# Side-chain choices in a minibinder against a CRISPR-associated protein

The target is a bacterial CRISPR-associated protein, or possibly one domain of it.

Target sequence: MYLVFSHSLTKEQEEDARKSLKIDKFIYMPDELKNIWANINPYGELPTDDIQKIKDYLYDNAKKGDFILIQGDFGAVFNLVKWCFENDFVPVYSTTKRVHQEKTLKSGQVESRKIFKHVNFRRYI

The site centres on a target helix bearing Phe74, Phe78 and Phe85. Around it lie loops containing Pro42 and Asp73, a patch formed by Tyr93, Tyr124 and Ile125, and strands carrying Arg98 and Lys114. The binder is a 94-residue minibinder that meets this surface mainly with helices 2 and 3.

Starting sequence: LREEAREYLRELDALEDLMNADEDDDFFDGFASSPEEIRHVVAQAKNGLRQLLAALEADEAAGAAGAAAARRRRFYRFFLREIKDYLRDFLGPQ

Predicted complex (target, then binder):
């Protein structure tokens, strides 16, 4: 599975990908491409030249039918997922749900917060 | 689909205007996320909507039809829904 993702996978995400998608190998992008993906400017025009570098990387390295995790800036995601469909790659994303988490602090106090937990990998339609 | 995406983009523009007009940041007191995070996510959503609308307009201008065009239209609807759902969840109860 190629990772177009600005973060590292959690253990939960890795375990689910191995189980549900039969993934042996998680392939992170080179640091230059990770930095491009993590730093997409949401203001102004989509940086299509920078995104093309990521497309060229995937075209040169991934095989037809490979899973590609794509999460990030909505405009960049839209552009890359559409390209994946045109090139027979399988774009996916991690679904999450809000979970109420209670944590008992060392003081004995209970802290309550919302977190997003991984539920499943889903294919883009 | 086009009208729905345009209407939502207008709603996000109005939301940004409210955020920018609030110099004391009282607007943000009701949200769990920081002002910077909210502004960033709204900007990302607007950019995604612009890309979706550009793709719709290009398909319409080309007279796109058939199975491939139908699949693209399903993806566009799906993507619009994902943006709306993400923002709803991200902003929390409002």
């Amino acid at each position: 599975m190629y990772l177009v993702f600005s973060h590292s996978l959690t253990k939960e995400q890795e375990e689910d990908a191995r189980k549900s998608l039969k993934i042996d190998k998680f392939i992170y992008m080179p640091d230059e491409l990770k930095n491009i993906w993590a730093n997409i400017n949401p203001y102004g025009e989509l940086p299509t030249d920078d995104i093309q570098k990521i497309k060229d990387y995937l075209y040169d390295n991934a095989k037809k039918g490979d899973f590609i995790l794509i999460q990030g800036d909505f405009g960049a995601v839209f552009n890359l997922v559409k390209w994946c469909f045109e090139n027979d790659f399988v774009p996916v994303y991690s679904t999450t749900k809000r979970v109420h988490q209670e944590k008992t602090l060392k003081s004995g106090q209970v802290e309550s917060r919302k977190i997003f937990k991984h539920v499943n990998f889903r294919r883009y339609i | 689909l086009r009208e729905e995406a345009r209407e939502y983009l207008r709603e996000l523009d109005a939301l940004e205007d409210l955020m920018n007009a609030d110099e004391d940041d009282d607007f943000f007191d009701g949200f769990a996320s920081s002002p910077e995070e909210i502004r960033h996510v709204v900007a990302q959503a607007k950019n995604g909507l612009r890309q979706l609308l550009a793709a719709l307009e290009a398909d319409e201008a080309a007279g796109a039809a058939g199975a491939a065009a139908a699949r693209r239209r399903r993806f566009y609807r799906f993507f619009l829904r994902e943006i709306k759902d993400y923002l709803r969840d991200f902003l929390g109860p409002q």

None of these binders has been made or assayed, so all structures and outcomes are predictions. Each mutant is built on and compared with the working design, meaning the best one so far.

## Helix 3 and the aromatic surface

The first replacement is E82I, at a helix 3 glutamate that only grazes the target's Tyr93. The mutant is far superior by the score and becomes the working design. Ile82 packs against target Tyr93 and Tyr124, while binder Phe75 gains target Ile125 and binder Phe79 gains target Val77 and Tyr124. A branched hydrocarbon probably suits these rings better than a carboxylate, letting the helix settle closer.

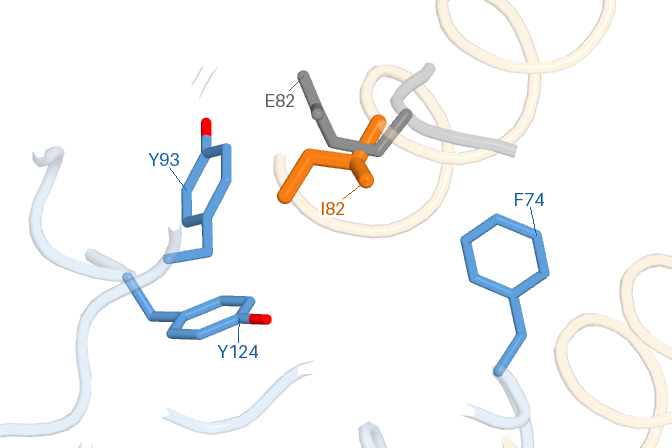
E82I, with the old side chain gray, the new one orange, and target Phe74, Tyr93 and Tyr124 blue. Throughout, dashed lines are the polar contacts of just the one model drawn; some don't hold up in repeat predictions, and the text doesn't count them.

One turn along, Y86V changes a tyrosine resting on the target's Phe74. By the score, this is far inferior. Valine still reaches Phe74, but binder Phe79 loses target Tyr124 and binder Gln94 loses target Lys114. The large ring may help position this whole end of the binder.

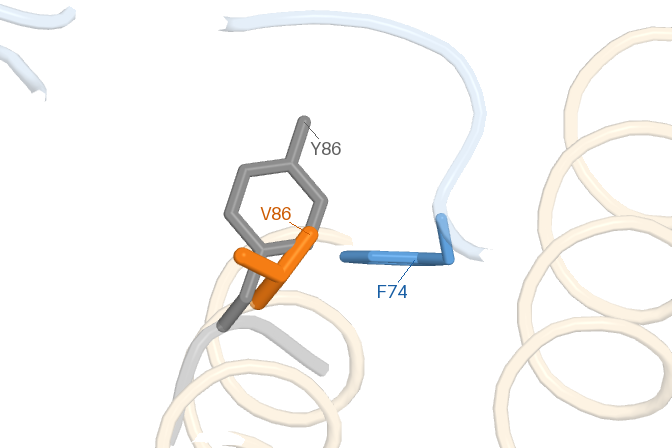
Y86V beside target Phe74.

Binder Arg71 has only a glancing contact with target Ile125, and R71F makes it aromatic. The score is essentially unchanged, so arginine stays. The new ring lies against target Phe85 and Ile125, while binder Gln94 loses target Lys114. Extra hydrophobic contact here brings no evident net benefit.

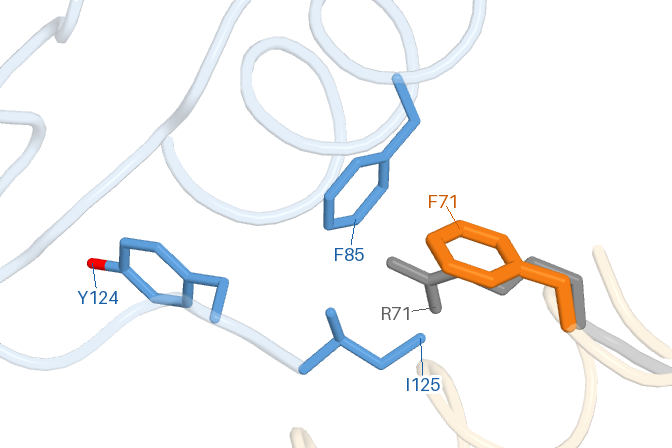
R71F with target Phe85, Tyr124 and Ile125.

## Helix 2 and the neighbouring loops

Q44E+Q51E makes two helix 2 glutamines acidic. Gln44 touches target Pro42 and Asp73, and Gln51 lies against target Leu46, Gly75 and Phe78. The mutant comes out about level and is not kept. Glu51 retains those contacts, Glu44 sits near the like charge of Asp73, and binder Ala45 loses target Phe74. The contacts do not explain why the apparent repulsion is tolerated.

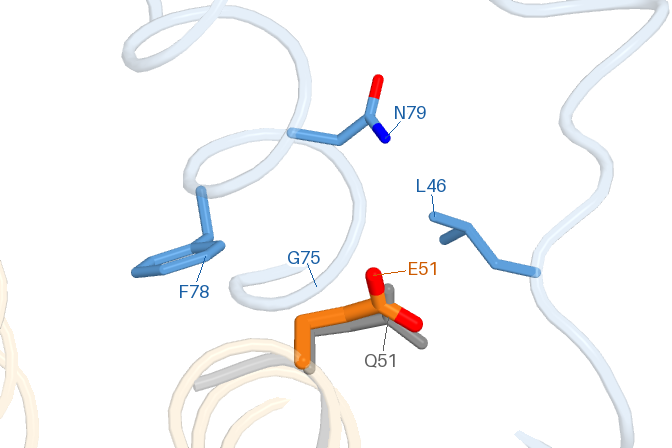
Q51E among target Leu46, Gly75, Phe78 and Asn79.

L52F+Q94H alters a helix 2 leucine that meets target Phe78 and the terminal glutamine that meets target Lys114. The pair is far inferior by the score, and the binder cannot be placed reliably. Phenylalanine may be too bulky at position 52, but its effect cannot be separated from the histidine's.

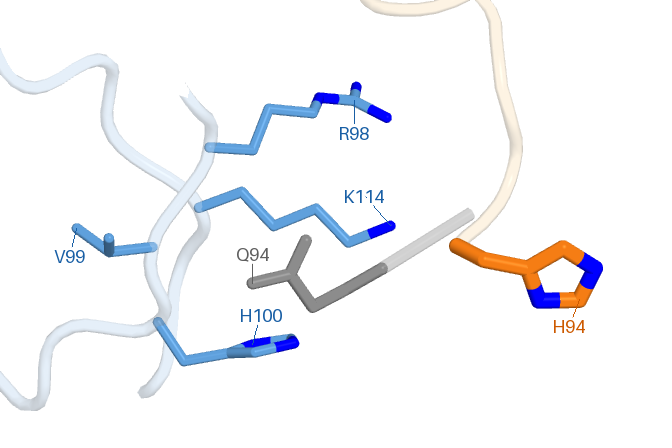
Q94H near target Arg98, Val99, His100 and Lys114.

A45F+Q51Y puts rings in place of binder Ala45, which touches target Phe74, and Gln51, which touches target Leu46, Gly75 and Phe78. This mutant also scores as far inferior. No dependable bound arrangement emerges, so crowding between helix 2 and the target helix is only a plausible guess.

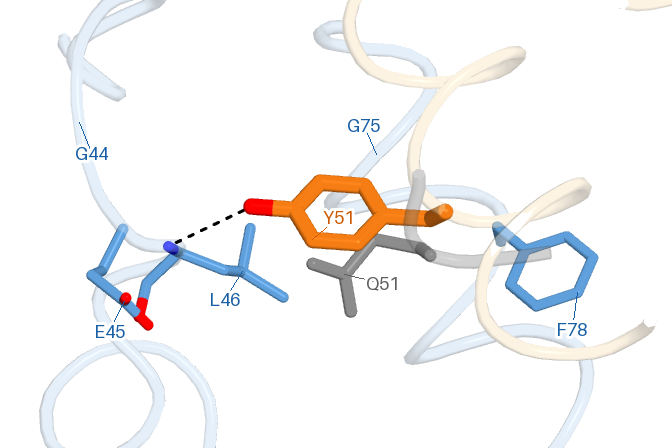
Q51Y with target Gly44, Glu45, Leu46, Gly75 and Phe78.

Binder Ala43 sits against the target's Pro42 and Tyr43, and A43F enlarges it. The result is inferior by the score. Phe43 keeps both partners, but binder Gln44 loses target Pro42, binder Phe79 loses target Tyr124, and binder Gly92 loses its backbone hydrogen bond to target Arg98. The ring seems to shift the binder without finding anything new to hold.

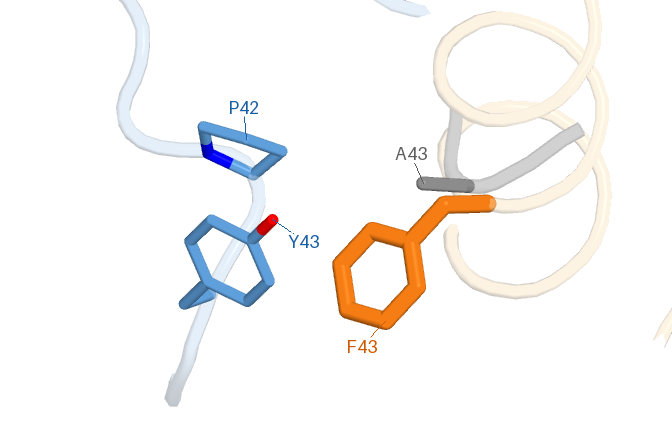
A43F beside target Pro42 and Tyr43.

## The central rings and their surroundings

N47S+F79Y+G92M spans both contact helices and the tail. Binder Asn47 brushes the target around Pro42 and Asp73, binder Phe79 packs among target Phe74, Val77, Phe78 and Tyr124, and binder Gly92 makes a backbone hydrogen bond to target Arg98. The mutant is superior by the score, and all three replacements carry forward.

Tyr79 keeps the ring's contacts and adds a hydrogen bond to the backbone of target Phe74. Met92 keeps its backbone bond and also packs against Arg98, Ser47 remains in light contact, and binder Ala45 loses target Phe74. A satisfied hydroxyl and extra tail packing could both help, but neither is tested alone.

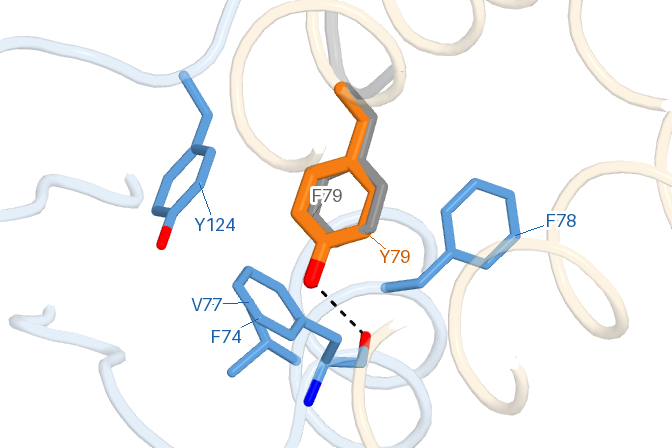
F79Y among target Phe74, Val77, Phe78 and Tyr124.

F78Y adds a hydroxyl to the binder's own Phe78, which lies on target Tyr93, Tyr124 and Ile125. The score is about the same, and phenylalanine stays. Tyrosine preserves the packing and forms a hydrogen bond with Tyr93, which may only repay the cost of taking the hydroxyl out of water.

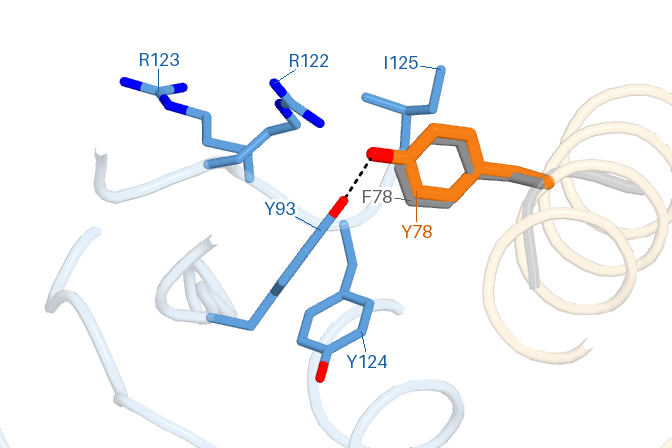
F78Y with target Tyr93, Arg122, Arg123, Tyr124 and Ile125.

Q51L removes the amide from the binder residue facing target Leu46, Gly75 and Phe78. By the score it is inferior. Leucine no longer reaches Leu46, and binder Tyr79 loses target Val77 and Tyr124, although binder Ala45 regains target Phe74. Since glutamate was tolerated here in a double mutant, glutamine's shape may matter more than hydrophobicity.

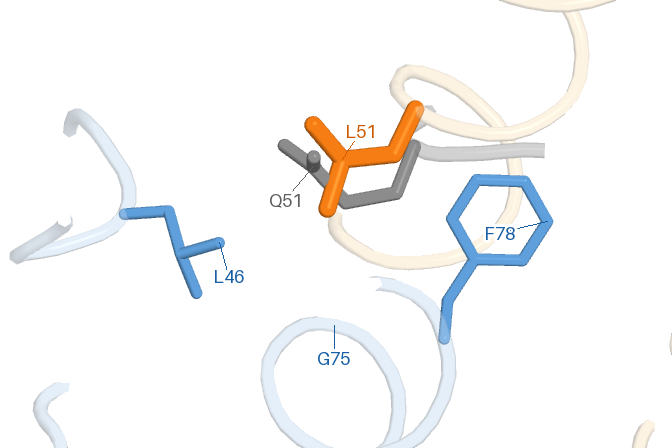
Q51L facing target Leu46, Gly75 and Phe78.

In S47A+F75L, the binder's serine only skims target Pro42, Asp73 and Gly75, whereas its phenylalanine spans target Phe78, Val81, Phe85, Tyr124 and Ile125. The combination proves far inferior by the score and yields no trustworthy complex. Losing such a well-surrounded ring is the likelier cause, though the serine replacement may contribute.

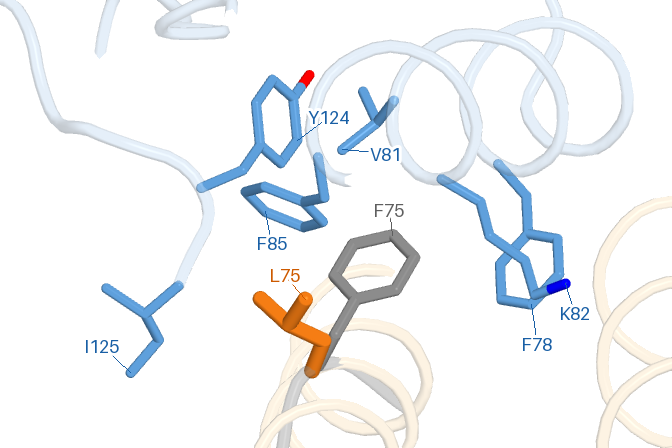
F75L, laid onto the earlier design's pose, with target Phe78, Val81, Lys82, Phe85, Tyr124 and Ile125.

## Around target Asp73 and the strands

D22N+Q44S changes a helix 1 aspartate with no persistent target contact and the glutamine lying against target Pro42 and Asp73. This mutant is superior by the score, and both replacements enter the working design. Ser44 forms hydrogen bonds with target Asp73 and the backbone of target Phe74, while Asn22 still has no lasting partner. A short hydroxyl side chain appears to fit this polar spot, although an indirect effect of Asn22 remains possible.

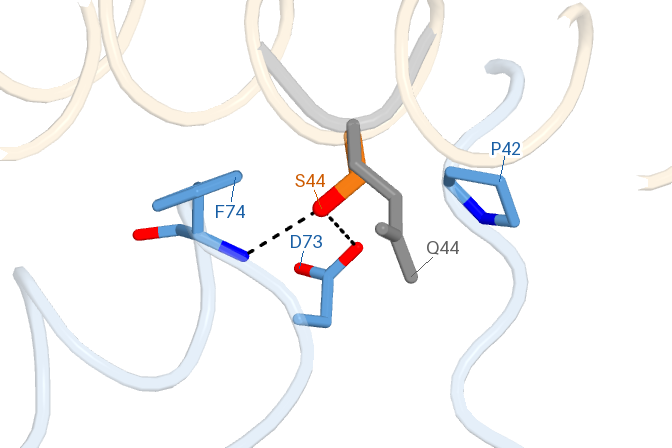
Q44S with target Pro42, Asp73 and Phe74.

Next is H40M+G48R+Y76I. Binder His40 rests on target Pro42, binder Gly48 just reaches target Phe74 and Gly75, and binder Tyr76 meets target Phe78 and Lys82. The mutant is far inferior by the score, and its position on the target is uncertain. Arginine may not fit where glycine sat, but either lost ring could also matter.

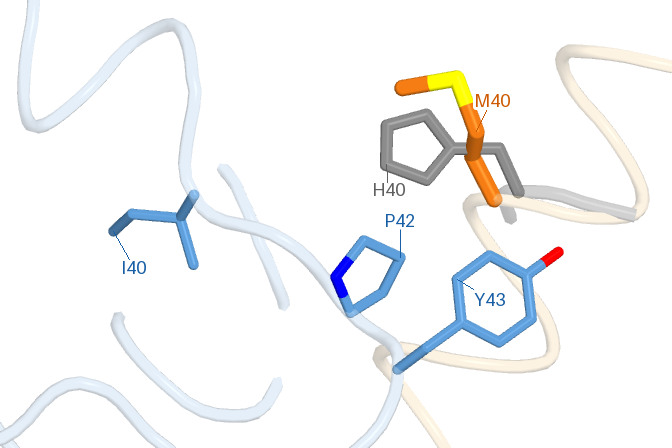
H40M, laid onto the earlier design's pose, near target Ile40, Pro42 and Tyr43.

S44A+F90V replaces the serine bonded to target Asp73 and Phe74, along with a helix 3 phenylalanine that has a backbone hydrogen bond to target Lys114. By the score, the pair is far inferior. Ala44 makes only faint contact, Val90 makes none consistently, and binder Met92 loses its backbone bond to target Arg98. Polar anchors vanish in two separate places, and either loss could account for the drop.

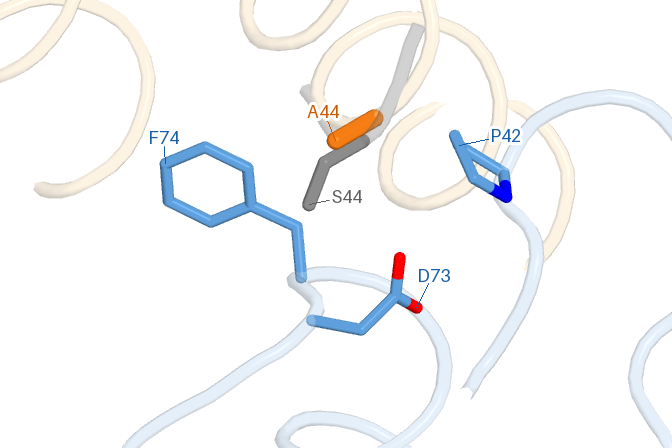
S44A beside target Pro42, Asp73 and Phe74.

A32E+Y86E+M92I changes a loop alanine touching target Lys114, the tyrosine on target Phe74, and the methionine that packs against and bonds to target Arg98. The outcome is inferior by the score. Each keeps its packing partner, but Ile92 makes its backbone bond to Lys114 instead of Arg98. A carboxylate against Phe74 is a reasonable suspect, given that valine also substitutes poorly for this tyrosine.

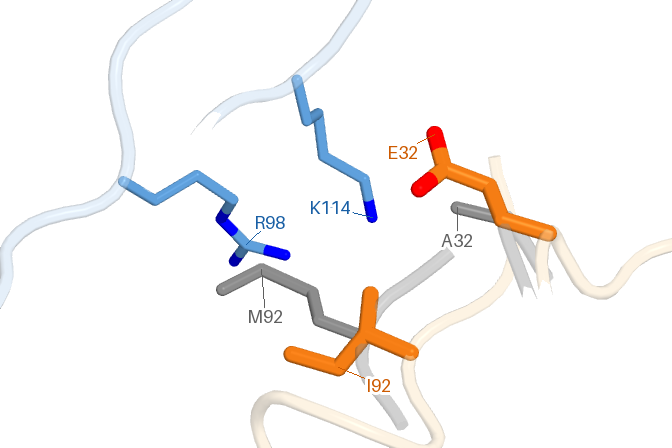
M92I and A32E with target Arg98 and Lys114.

S47R lengthens a binder serine in light contact with target Pro42, Leu46, Asp73 and Gly75. It is inferior by the score. Yet Arg47 forms a salt bridge with target Asp73, bonds to the backbone of target Asn41, Tyr43, Gly44 and Glu45, and packs along that loop. Meanwhile binder Gln51 gains a bond to the backbone of target Gly75 but loses target Leu46, and binder Tyr79 loses target Val77 and Tyr124. The new polar network may come at the expense of central packing.

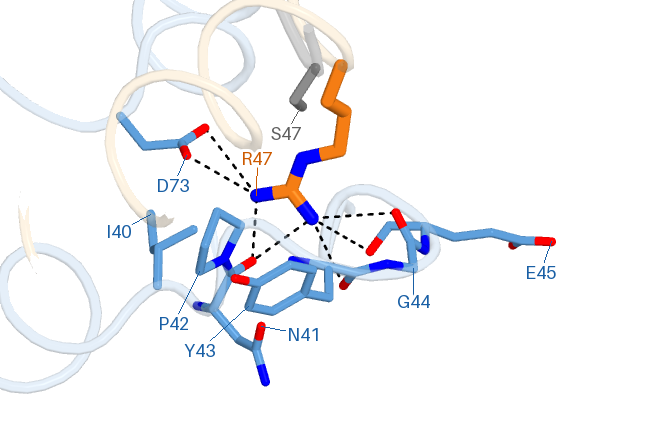
S47R with the target loop from Ile40 to Glu45 and target Asp73.

## The patch at target Tyr93 and Tyr124

R39A+F78V shortens a helix 2 arginine that grazes target Tyr43 and the binder ring covering target Tyr93, Tyr124 and Ile125. The mutant scores as inferior. Of those three partners, Val78 keeps only Tyr124, while Ala39 still grazes Tyr43. Contacts elsewhere shift both ways: binder Arg71 gains target Ile125, for example, and binder Tyr79 loses target Val77. Valine is probably too small for the patch, though it is not tested alone.

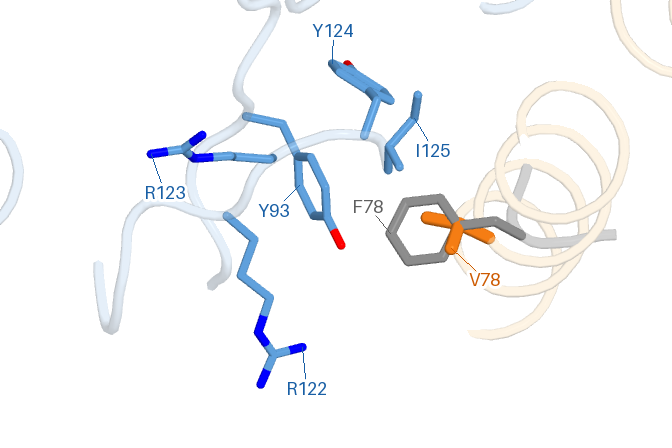
F78V with target Tyr93, Arg122, Arg123, Tyr124 and Ile125.

A43F+F78R+Q94Y changes the same ring, the alanine on target Pro42 and Tyr43, and the terminal glutamine, which now only skims the target strands. This combination is inferior by the score. Arg78 bonds to the backbone of target Arg123 and keeps Tyr124, but gives up Tyr93 and Ile125. Binder Phe75 also loses target Ile125, Phe43 keeps the alanine's partners, and Tyr94 stays peripheral. Lost packing may hurt, but A43F is already inferior alone, so arginine cannot be singled out.

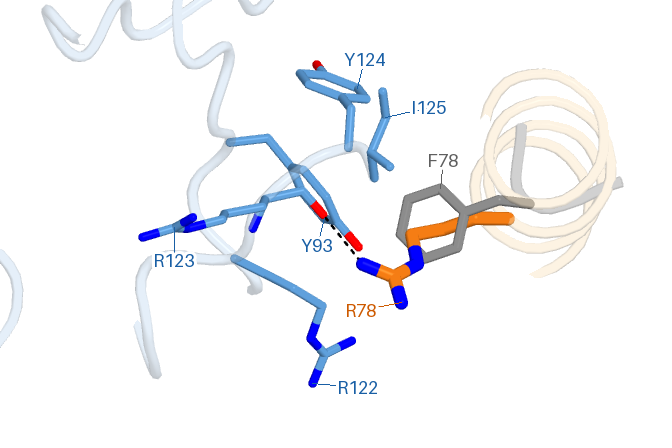
F78R with target Tyr93, Arg122, Arg123, Tyr124 and Ile125.

## What the site wants from a binder

The best design overall carries D22N+Q44S+N47S+F79Y+E82I+G92M. It is far superior to the start by the score, and its interface is predicted with confidence.

Final sequence: LREEAREYLRELDALEDLMNANEDDDFFDGFASSPEEIRHVVASAKSGLRQLLAALEADEAAGAAGAAAARRRRFYRFYLRIIKDYLRDFLMPQ

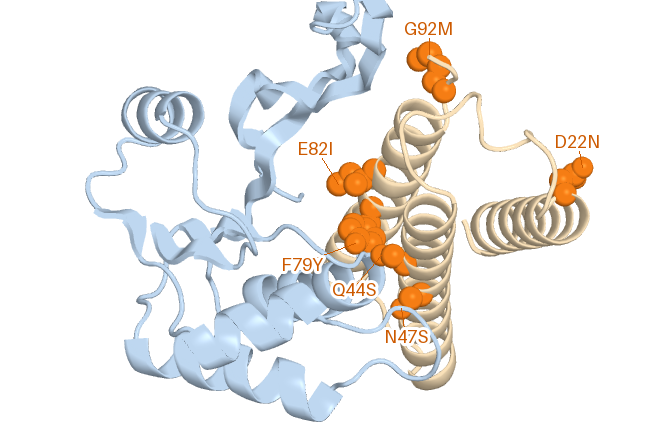
The whole final complex, with the target pale blue, the binder pale orange and the side chains that differ from the start as orange spheres.

The predictions favor a broad hydrophobic face on helix 3. The clearest evidence is for isoleucine over glutamate at binder position 82, against target Tyr93 and Tyr124, and for tyrosine over valine at 86, against target Phe74. They also favor rings at binder positions 75, 78 and 79, though that rests largely on combined replacements. Either phenylalanine or tyrosine serves at 78, while tyrosine at 79 can bond to the target backbone.

On helix 2, the favored pattern is small side chains near the target loops: alanine at 43 and serines at 44 and 47, with Ser44 bonding to target Asp73. Glutamine is preferred to leucine at 51. At the binder's far end, Phe90, Met92 and Pro93 make backbone hydrogen bonds to target Lys114 or Arg98.

The predictions argue against adding bulk along helix 2, shrinking the helix 3 rings or exchanging them for charged residues. A new hydrogen bond or salt bridge does not guarantee better predicted binding, particularly when the central aromatic packing loosens with it.